# Designing a minibinder against a DUF1643 domain-containing protein

How does a small protein grip a surface where charged side chains lie among greasy ones? That was the problem posed by the target, a DUF1643 domain-containing protein from Alphaproteobacteria, whose site mixed arginines and acidic groups with proline, leucine and tyrosine.

The target sequence was: MIEREHSADGVTSRAYYSPCERYRYGLERVWGQGPSLLYVMLNPSTADELRNDPTIERCQRRAVQLGFGAMRIANLFAWRATRPEDLRKARAPVGTENDALLRAWHDQADMTLAAWGVHGALMGRGPALAAALPGVLHHLGLTRDGHPRHPLYVSYKVAPAPWPEAERYPVTPARIAGG

The starting minibinder, 70 residues long, was: DDDDDDDEFEDASSEEERDEVLRELAALLVEFARRGEDPFELLLAEAAYYFRKRHADRLRRFAEEELAAQ

Modelled complex:
Amino acid sequence: MIEREHSADGVTSRAYYSPCERYRYGLERVWGQGPSLLYVMLNPSTADELRNDPTIERCQRRAVQLGFGAMRIANLFAWRATRPEDLRKARAPVGTENDALLRAWHDQADMTLAAWGVHGALMGRGPALAAALPGVLHHLGLTRDGHPRHPLYVSYKVAPAPWPEAERYPVTPARIAGG
Amino acid sequence: DDDDDDDEFEDASSEEERDEVLRELAALLVEFARRGEDPFELLLAEAAYYFRKRHADRLRRFAEEELAAQ
């Protein structure tokens, strides 16, 4: 992996890329002492060690409000894309080092927020990670079909909730039964 | 068409929660604009995962109202 670092305004940032930079495996912001928050989202967009995109800005503000001193961003897919159709076109969107980094950061996190939205069903990635990660995951609410909501569209007023049924996540009974 | 009744943004939220989110996003857009950044197209690209187009139009109106109030 290639590691890049940037420090500004009391925040130390690190980002981890493939050599070709088409994958961003991880993004870290550290602004204080205290617990660390891991978000697991769908795939990276445009944020890097230098600047936030709208999603990462909201993630950082949420983490500060919740009293964390650091956040980390990992994804179901490390492939950098801003549109779902571009993610679906990628030949190998997960990236060879993604699962190892994601597991290591989950093991180090004080809380892991599952936050990949309905598109996390792609290639069975969301269900696979929910089943594989030990301990209790948290979420910012579930969609009707049981997918953990993405932070971009969730108000800062919503507190993280534990997800004890995460290991049963591959089942979407309400949609399957109704649909 | 292939748009369903529930986009992800509407699926798991009340009208009140959706309004709160759109106000939060509008305030964020205004802050980015004050920094000399133009994140609107970037926000729309990210929102395409989760929002229908009508919410993007509403977001623009909230952001314009926020700017006018300052």
């Amino acid at each position: 992996m290639i590691e890049r670092e940037h420090s500004a305004d009391g925040v130390t940032s690190r980002a981890y890329y493939s050599p070709c930079e088409r994958y961003r495996y991880g993004l870290e912001r550290v602004w204080g002492q205290g617990p660390s928050l891991l978000y697991v989202m769908l795939n990276p967009s445009t944020a890097d060690e230098l600047r936030n995109d709208p999603t990462i800005e909201r993630c950082q503000r949420r983490a500060v409000q919740l009293g964390f001193g650091a956040m980390r961003i990992a994804n179901l897919f490390a492939w950098r894309a801003t549109r779902p159709e571009d993610l679906r076109k990628a030949r190998a969107p997960v990236g060879t080092e993604n699962d190892a980094l994601l597991r290591a950061w989950h093991d180090q996190a004080d809380m892991t927020l599952a936050a990949w939205g309905v598109h996390g069903a792609l290639m069975g990635r969301g269900p696979a990670l929910a089943a594989a990660l030990p301990g209790v995951l948290h979420h910012l609410g579930l969609t009707r079909d049981g997918h953990p909501r993405h932070p971009l569209y969730v108000s800062y007023k919503v507190a993280p909730a534990p997800w004890p049924e995460a290991e049963r996540y591959p089942v979407t009974p309400a949609r399957i039964a109704g649909g | 068409d292939d748009d369903d009744d529930d986009d992800e943004f509407e699926d798991a939220s009340s009208e009140e929660e959706r309004d709160e989110v759109l106000r939060e996003l509008a305030a964020l857009l205004v802050e980015f604009a004050r920094r000399g950044e133009d994140p609107f197209e970037l926000l729309l690209a990210e929102a395409a995962y989760y929002f229908r187009k009508r919410h993007a139009d509403r977001l623009r109106r909230f952001a314009e109202e926020e700017l006018a109030a300052q």

Every structure here was predicted, and every binding outcome was computed from those structures rather than measured. All mutations were in the binder, and each trial was built on, and compared with, the best design so far.

Trial 1. With E8R+E24Q, predicted affinity diminished. In a binder loop, R8 gained a salt bridge to target D145, but sat near the positive R144 and lost the hydrogen bond to the V118 backbone. In helix 2, Q24 reduced a salt bridge with target R58 to a hydrogen bond. Either mutation could have been responsible.

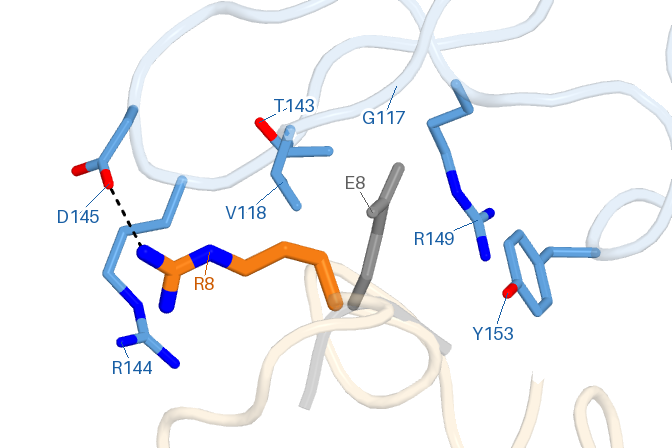
E8R is shown near target V118, R144 and D145, with the old side chain gray, the new one orange and target residues blue. Throughout, dashed lines are the polar contacts of just the one model drawn; only those that persist from model to model count as bonds in the text.

Trial 2. Once the binder acquired F9M, the complex was predicted to be less stable. This loop residue lay against target Y153 both before and after, so perhaps an aromatic ring suited the tyrosine better than a flexible chain did.

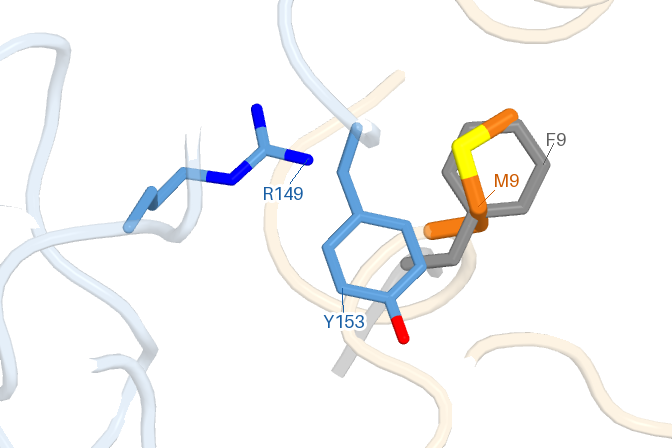
F9M is shown beside target R149 and Y153.

Trial 3. The predicted effect of E24Y on binding was a large reduction. The glutamate had paired with target R58 and hydrogen-bonded to S155 and the Y156 backbone. Tyrosine found hydrogen bonds to R61 and Y156, but these apparently could not replace the carboxylate's network.

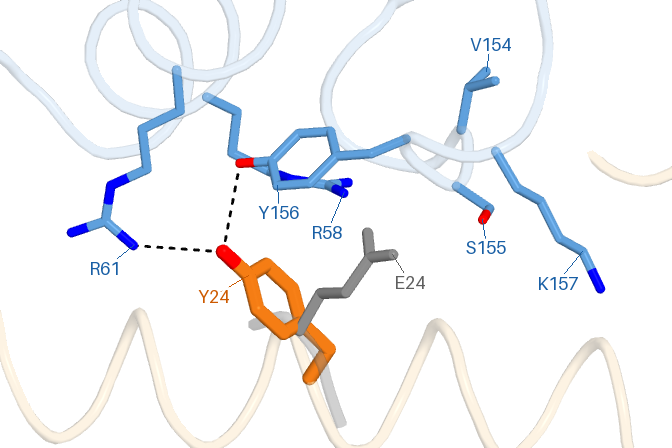
E24Y is shown among target R58, R61, S155 and Y156.

Trial 4. Introduced into helix 3, A47V improved the predicted affinity. Alanine had made no lasting contact, whereas valine reached target P54, plausibly adding nonpolar packing against the proline ring. Binder F51 also met target L152. A47V was carried forward.

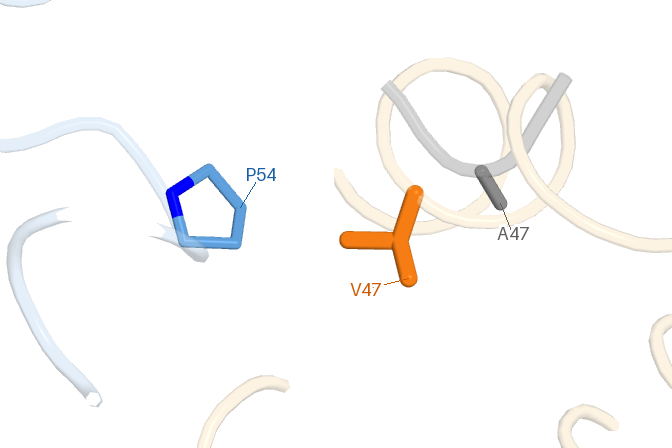
A47V is shown beside target P54, with the old binder laid onto the new pose.

Trial 5. With L25A, modelled affinity fell. This helix 2 leucine had rested against target R58, which alanine only grazed. A methyl group was probably too small to fill the space.

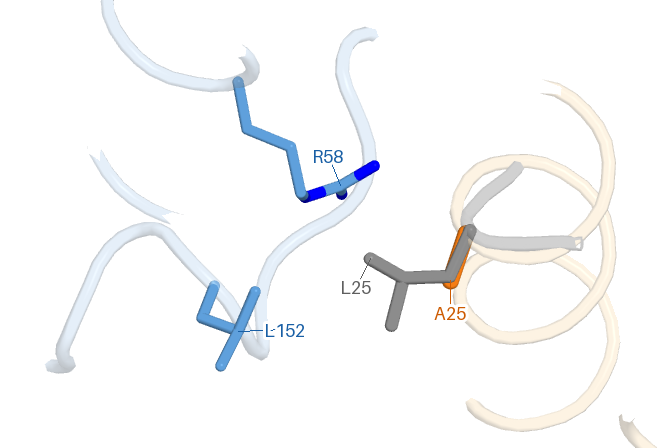
L25A is shown near target R58 and L152.

Trial 6. Given A12N+E24K+L28V, the complex was predicted to be far less stable. The binder shifted on the target. Loop residue 12 lost its faint contacts, while V28 in helix 2 touched target P54 as well as E57. K24 lost the glutamate's salt bridge and hydrogen bonds, making charge reversal near target R58 a likely cause, though it was not tested alone.

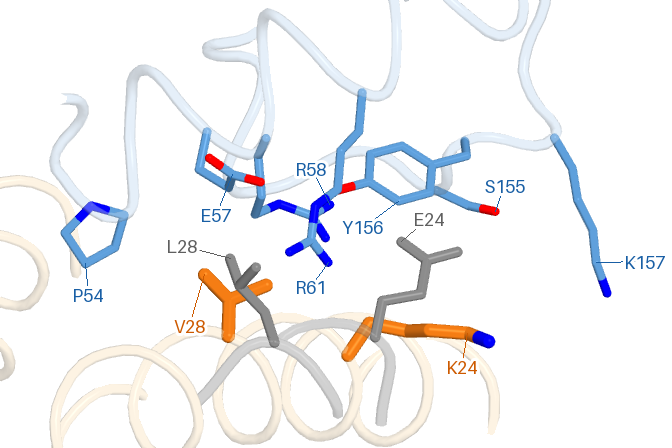
L28V and E24K are shown with target P54, E57, R58 and S155.

Trial 7. The computed effect of Y49D+Y50R on binding was an improvement. In helix 3, D49 gave up the tyrosine's contact with target R83, while R50 preserved both the packing against L152 and the backbone hydrogen bond to Y153. These contacts did not explain the gain. Both mutations were kept.

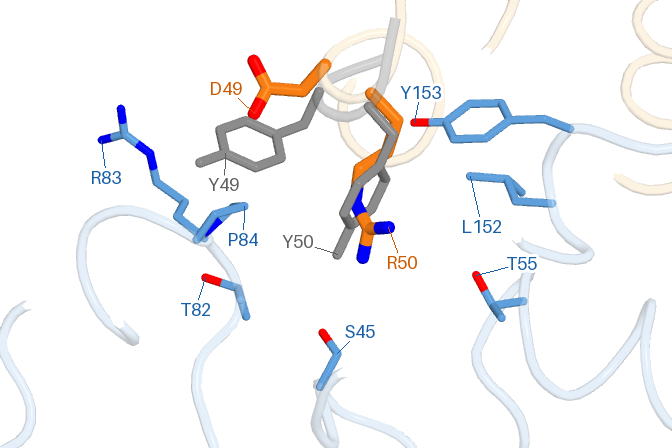
Y49D and Y50R are shown near target R83, L152 and Y153.

Trial 8. Placed in the loop, F9E compromised the predicted affinity. Glutamate only brushed target R149 and Y153, and neighboring binder E8 lost its contacts with target T143 and H150. The phenylalanine ring may have steadied this whole stretch by leaning on Y153.

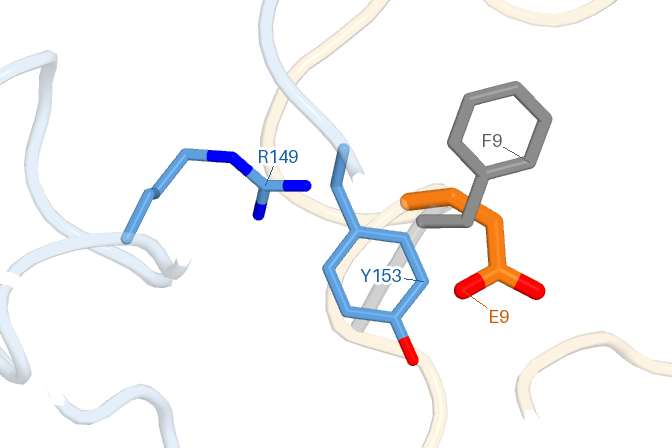
F9E is shown beside target R149 and Y153.

Trial 9. With E31R+F32T+D38Y, predicted affinity was roughly retained. Salt bridges from helix 2 position 31 to target R61 and from loop position 38 to target R51 disappeared, as did the packing of position 32 against target E57. Why this cost so little was unclear, and the mutations were not kept.

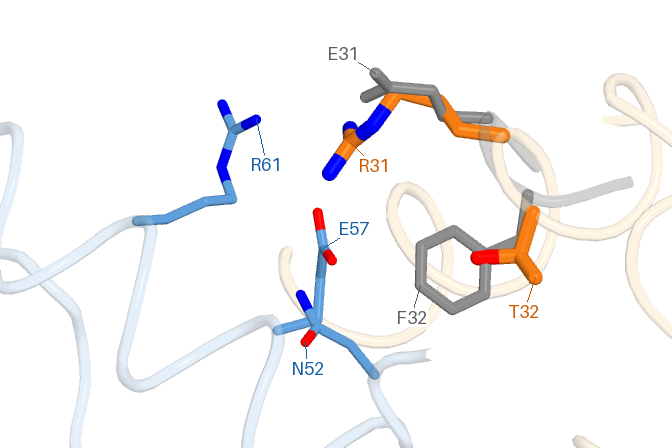
E31R and F32T are shown with target N52, E57 and R61.

Trial 10. When the binder acquired D6G, the modelled complex was about as stable as before. The helix 1 aspartate had no steady partner, and glycine scarcely reached target V118, so little changed at the interface. D6 stayed in place.

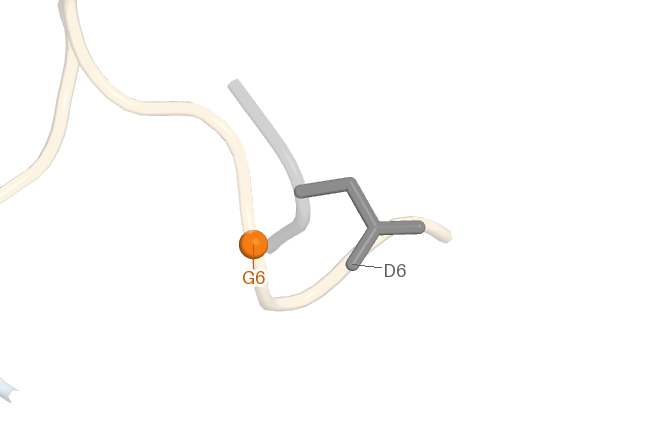
D6G is shown with no target residue close enough to draw.

Trial 11. The predicted effect of D6G+A12D+F32M on binding was an improvement. M32 kept the phenylalanine's contact with target E57 and added P54. G6 and D12 made only glancing contacts, but binder D11 gained a salt bridge to target R149, which also formed hydrogen bonds with the binder's backbone at E8 and D11. D6G alone had been neutral, which pointed toward the other mutations without separating them. All three were carried forward.

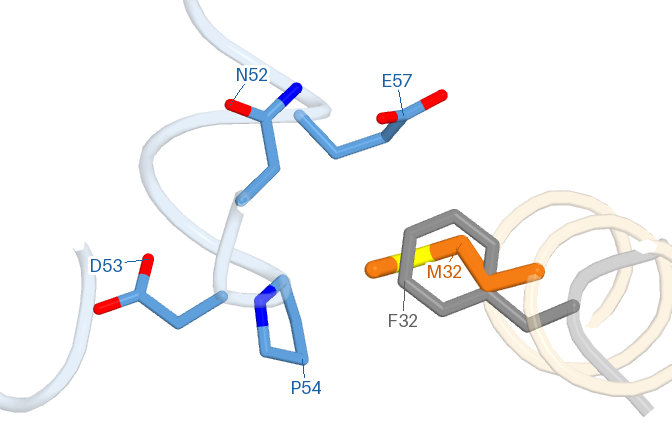
F32M is shown near target P54 and E57.

Trial 12. Introduced into helix 2, V21W lowered the expected affinity. Valine had nestled against target Y153, V154 and S155. Tryptophan added a hydrogen bond to the Y153 backbone but lost V154, and binder E8 lost its hydrogen bonds to target V118 and H150. The bulky ring may have disturbed the loop's fit.

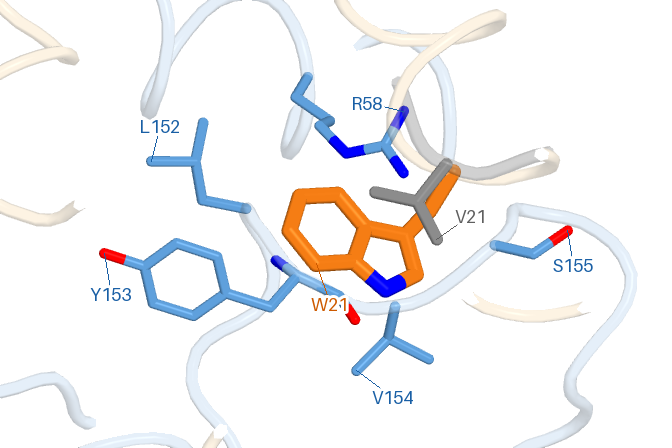
V21W is shown with target Y153, V154 and S155.

Trial 13. With M32H, predicted affinity diminished sharply. Histidine hydrogen-bonded to target E57 but let go of P54, while binder E8 and D11 lost contacts with target V118, T143 and R144. Threonine had been tolerated here in trial 9 without any steady contact, so the loss of P54 alone hardly explained so large a drop.

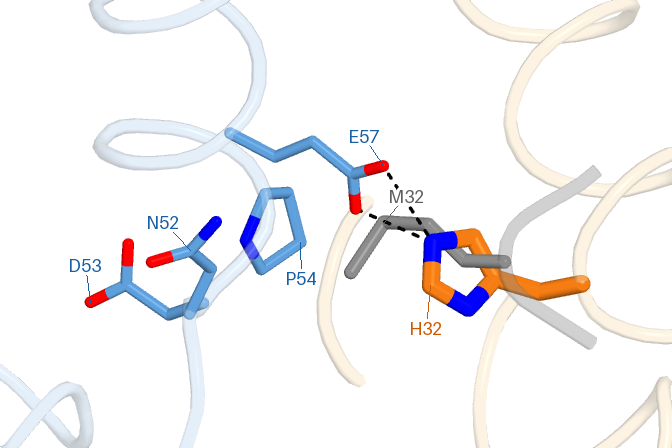
M32H is shown near target P54 and E57.

Trial 14. Given G6P, the complex was predicted to be about equally stable. Proline lost glycine's faint touch on target V118, while binder E8 traded a hydrogen bond with target R149 for packing against G117. Position 6 again seemed peripheral, and glycine stayed.

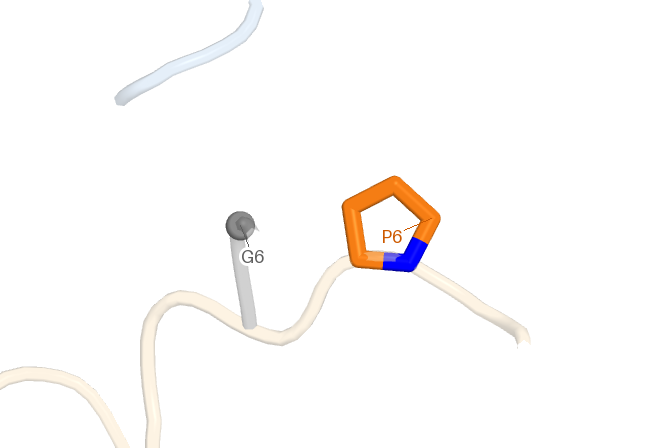
G6P is shown with no target residue within drawing distance.

Trial 15. The computed effect of L25V on binding was neutral. Valine lost target L152 but still pressed against R58, which alanine had failed to do, suggesting that moderate bulk was enough. Leucine remained in the best design so far.

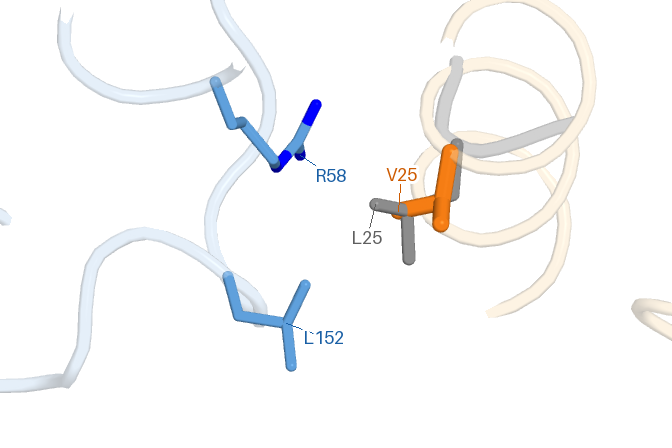
L25V is shown near target R58 and L152.

Trial 16. Introduced together, F9E+L28V compromised the predicted affinity. Position 9 came away from target Y153, position 28 lost P54, and binder E8 lost its hold on target V118 and T143. F9E had already hurt on its own, so it may have accounted for the decline.

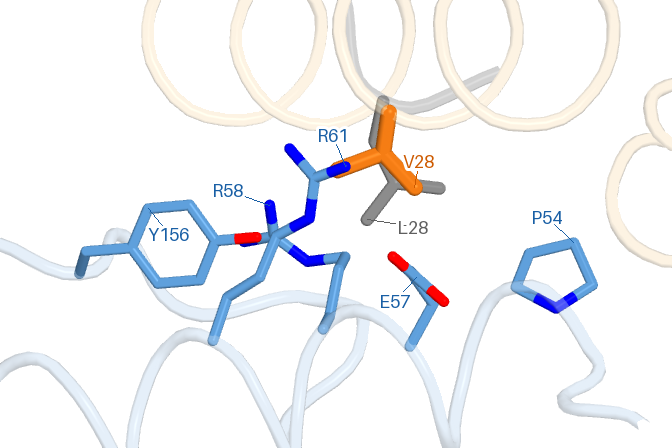
L28V is shown among target P54, E57, R58 and R61.

Trial 17. With L28D, modelled affinity was about retained. Leucine's packing against target P54, E57, R58 and R61 gave way to salt bridges with both arginines and a hydrogen bond to Y156, while binder E31 lost its own bridge to R61. Gains and losses seemingly balanced, and leucine stayed.

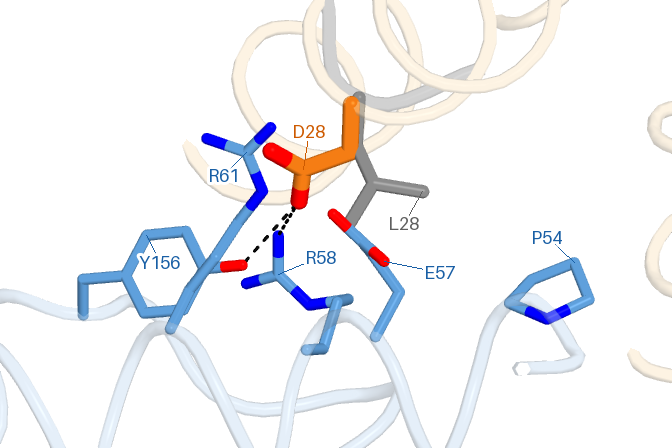
L28D is shown with target R58, R61 and Y156.

Trial 18. Once the binder acquired L25H+E31K, the predicted complex was about as stable as before. H25 kept the leucine's contacts with target R58 and L152 and added a hydrogen bond to the L152 backbone. K31 replaced a salt bridge to target R61 with a like-charge encounter. The effects may have cancelled, or both may have been small. Neither mutation was kept.

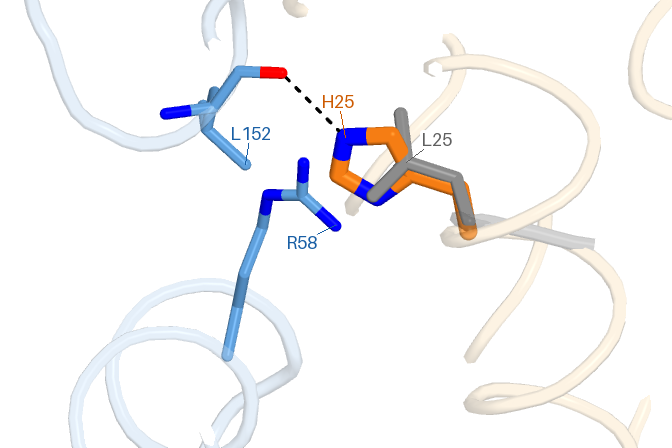
L25H is shown near target R58 and L152.

The best design overall came from trial 11 and carried D6G+A12D+F32M+A47V+Y49D+Y50R. It was predicted to bind far better than the starting design, with a confidently modelled interface.

Its sequence was: DDDDDGDEFEDDSSEEERDEVLRELAALLVEMARRGEDPFELLLAEVADRFRKRHADRLRRFAEEELAAQ

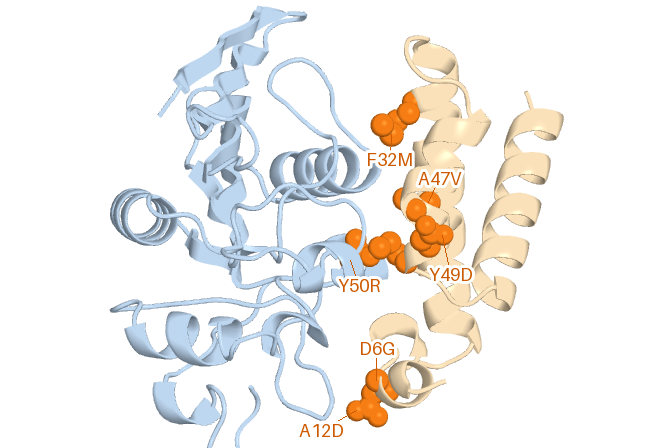
The whole final complex is shown with the target pale blue, the binder pale orange and the side chains that differ from the start as orange spheres.

So what did this target want from a binder? The predictions favored acidic side chains facing its basic ones, above all binder E24, which engaged target R58, S155 and Y156. In the binder's loop, the favored design set E8 against the target backbone at V118 and H150, D11 against R144 and R149, and an aromatic F9 against Y153.

Around these, the predictions favored nonpolar side chains of fitting size: valine at binder position 47 against target P54, a compact valine at 21, and something larger than alanine at 25. Methionine at 32 and the D49 and R50 pair were favored too, though only tested in combinations. Binder position 28 accepted leucine or aspartate, and positions 6 and 31 appeared tolerant. The predictions argued against replacing E24, removing the ring at 9, shrinking 25 to alanine, or putting tryptophan at 21 or histidine at 32.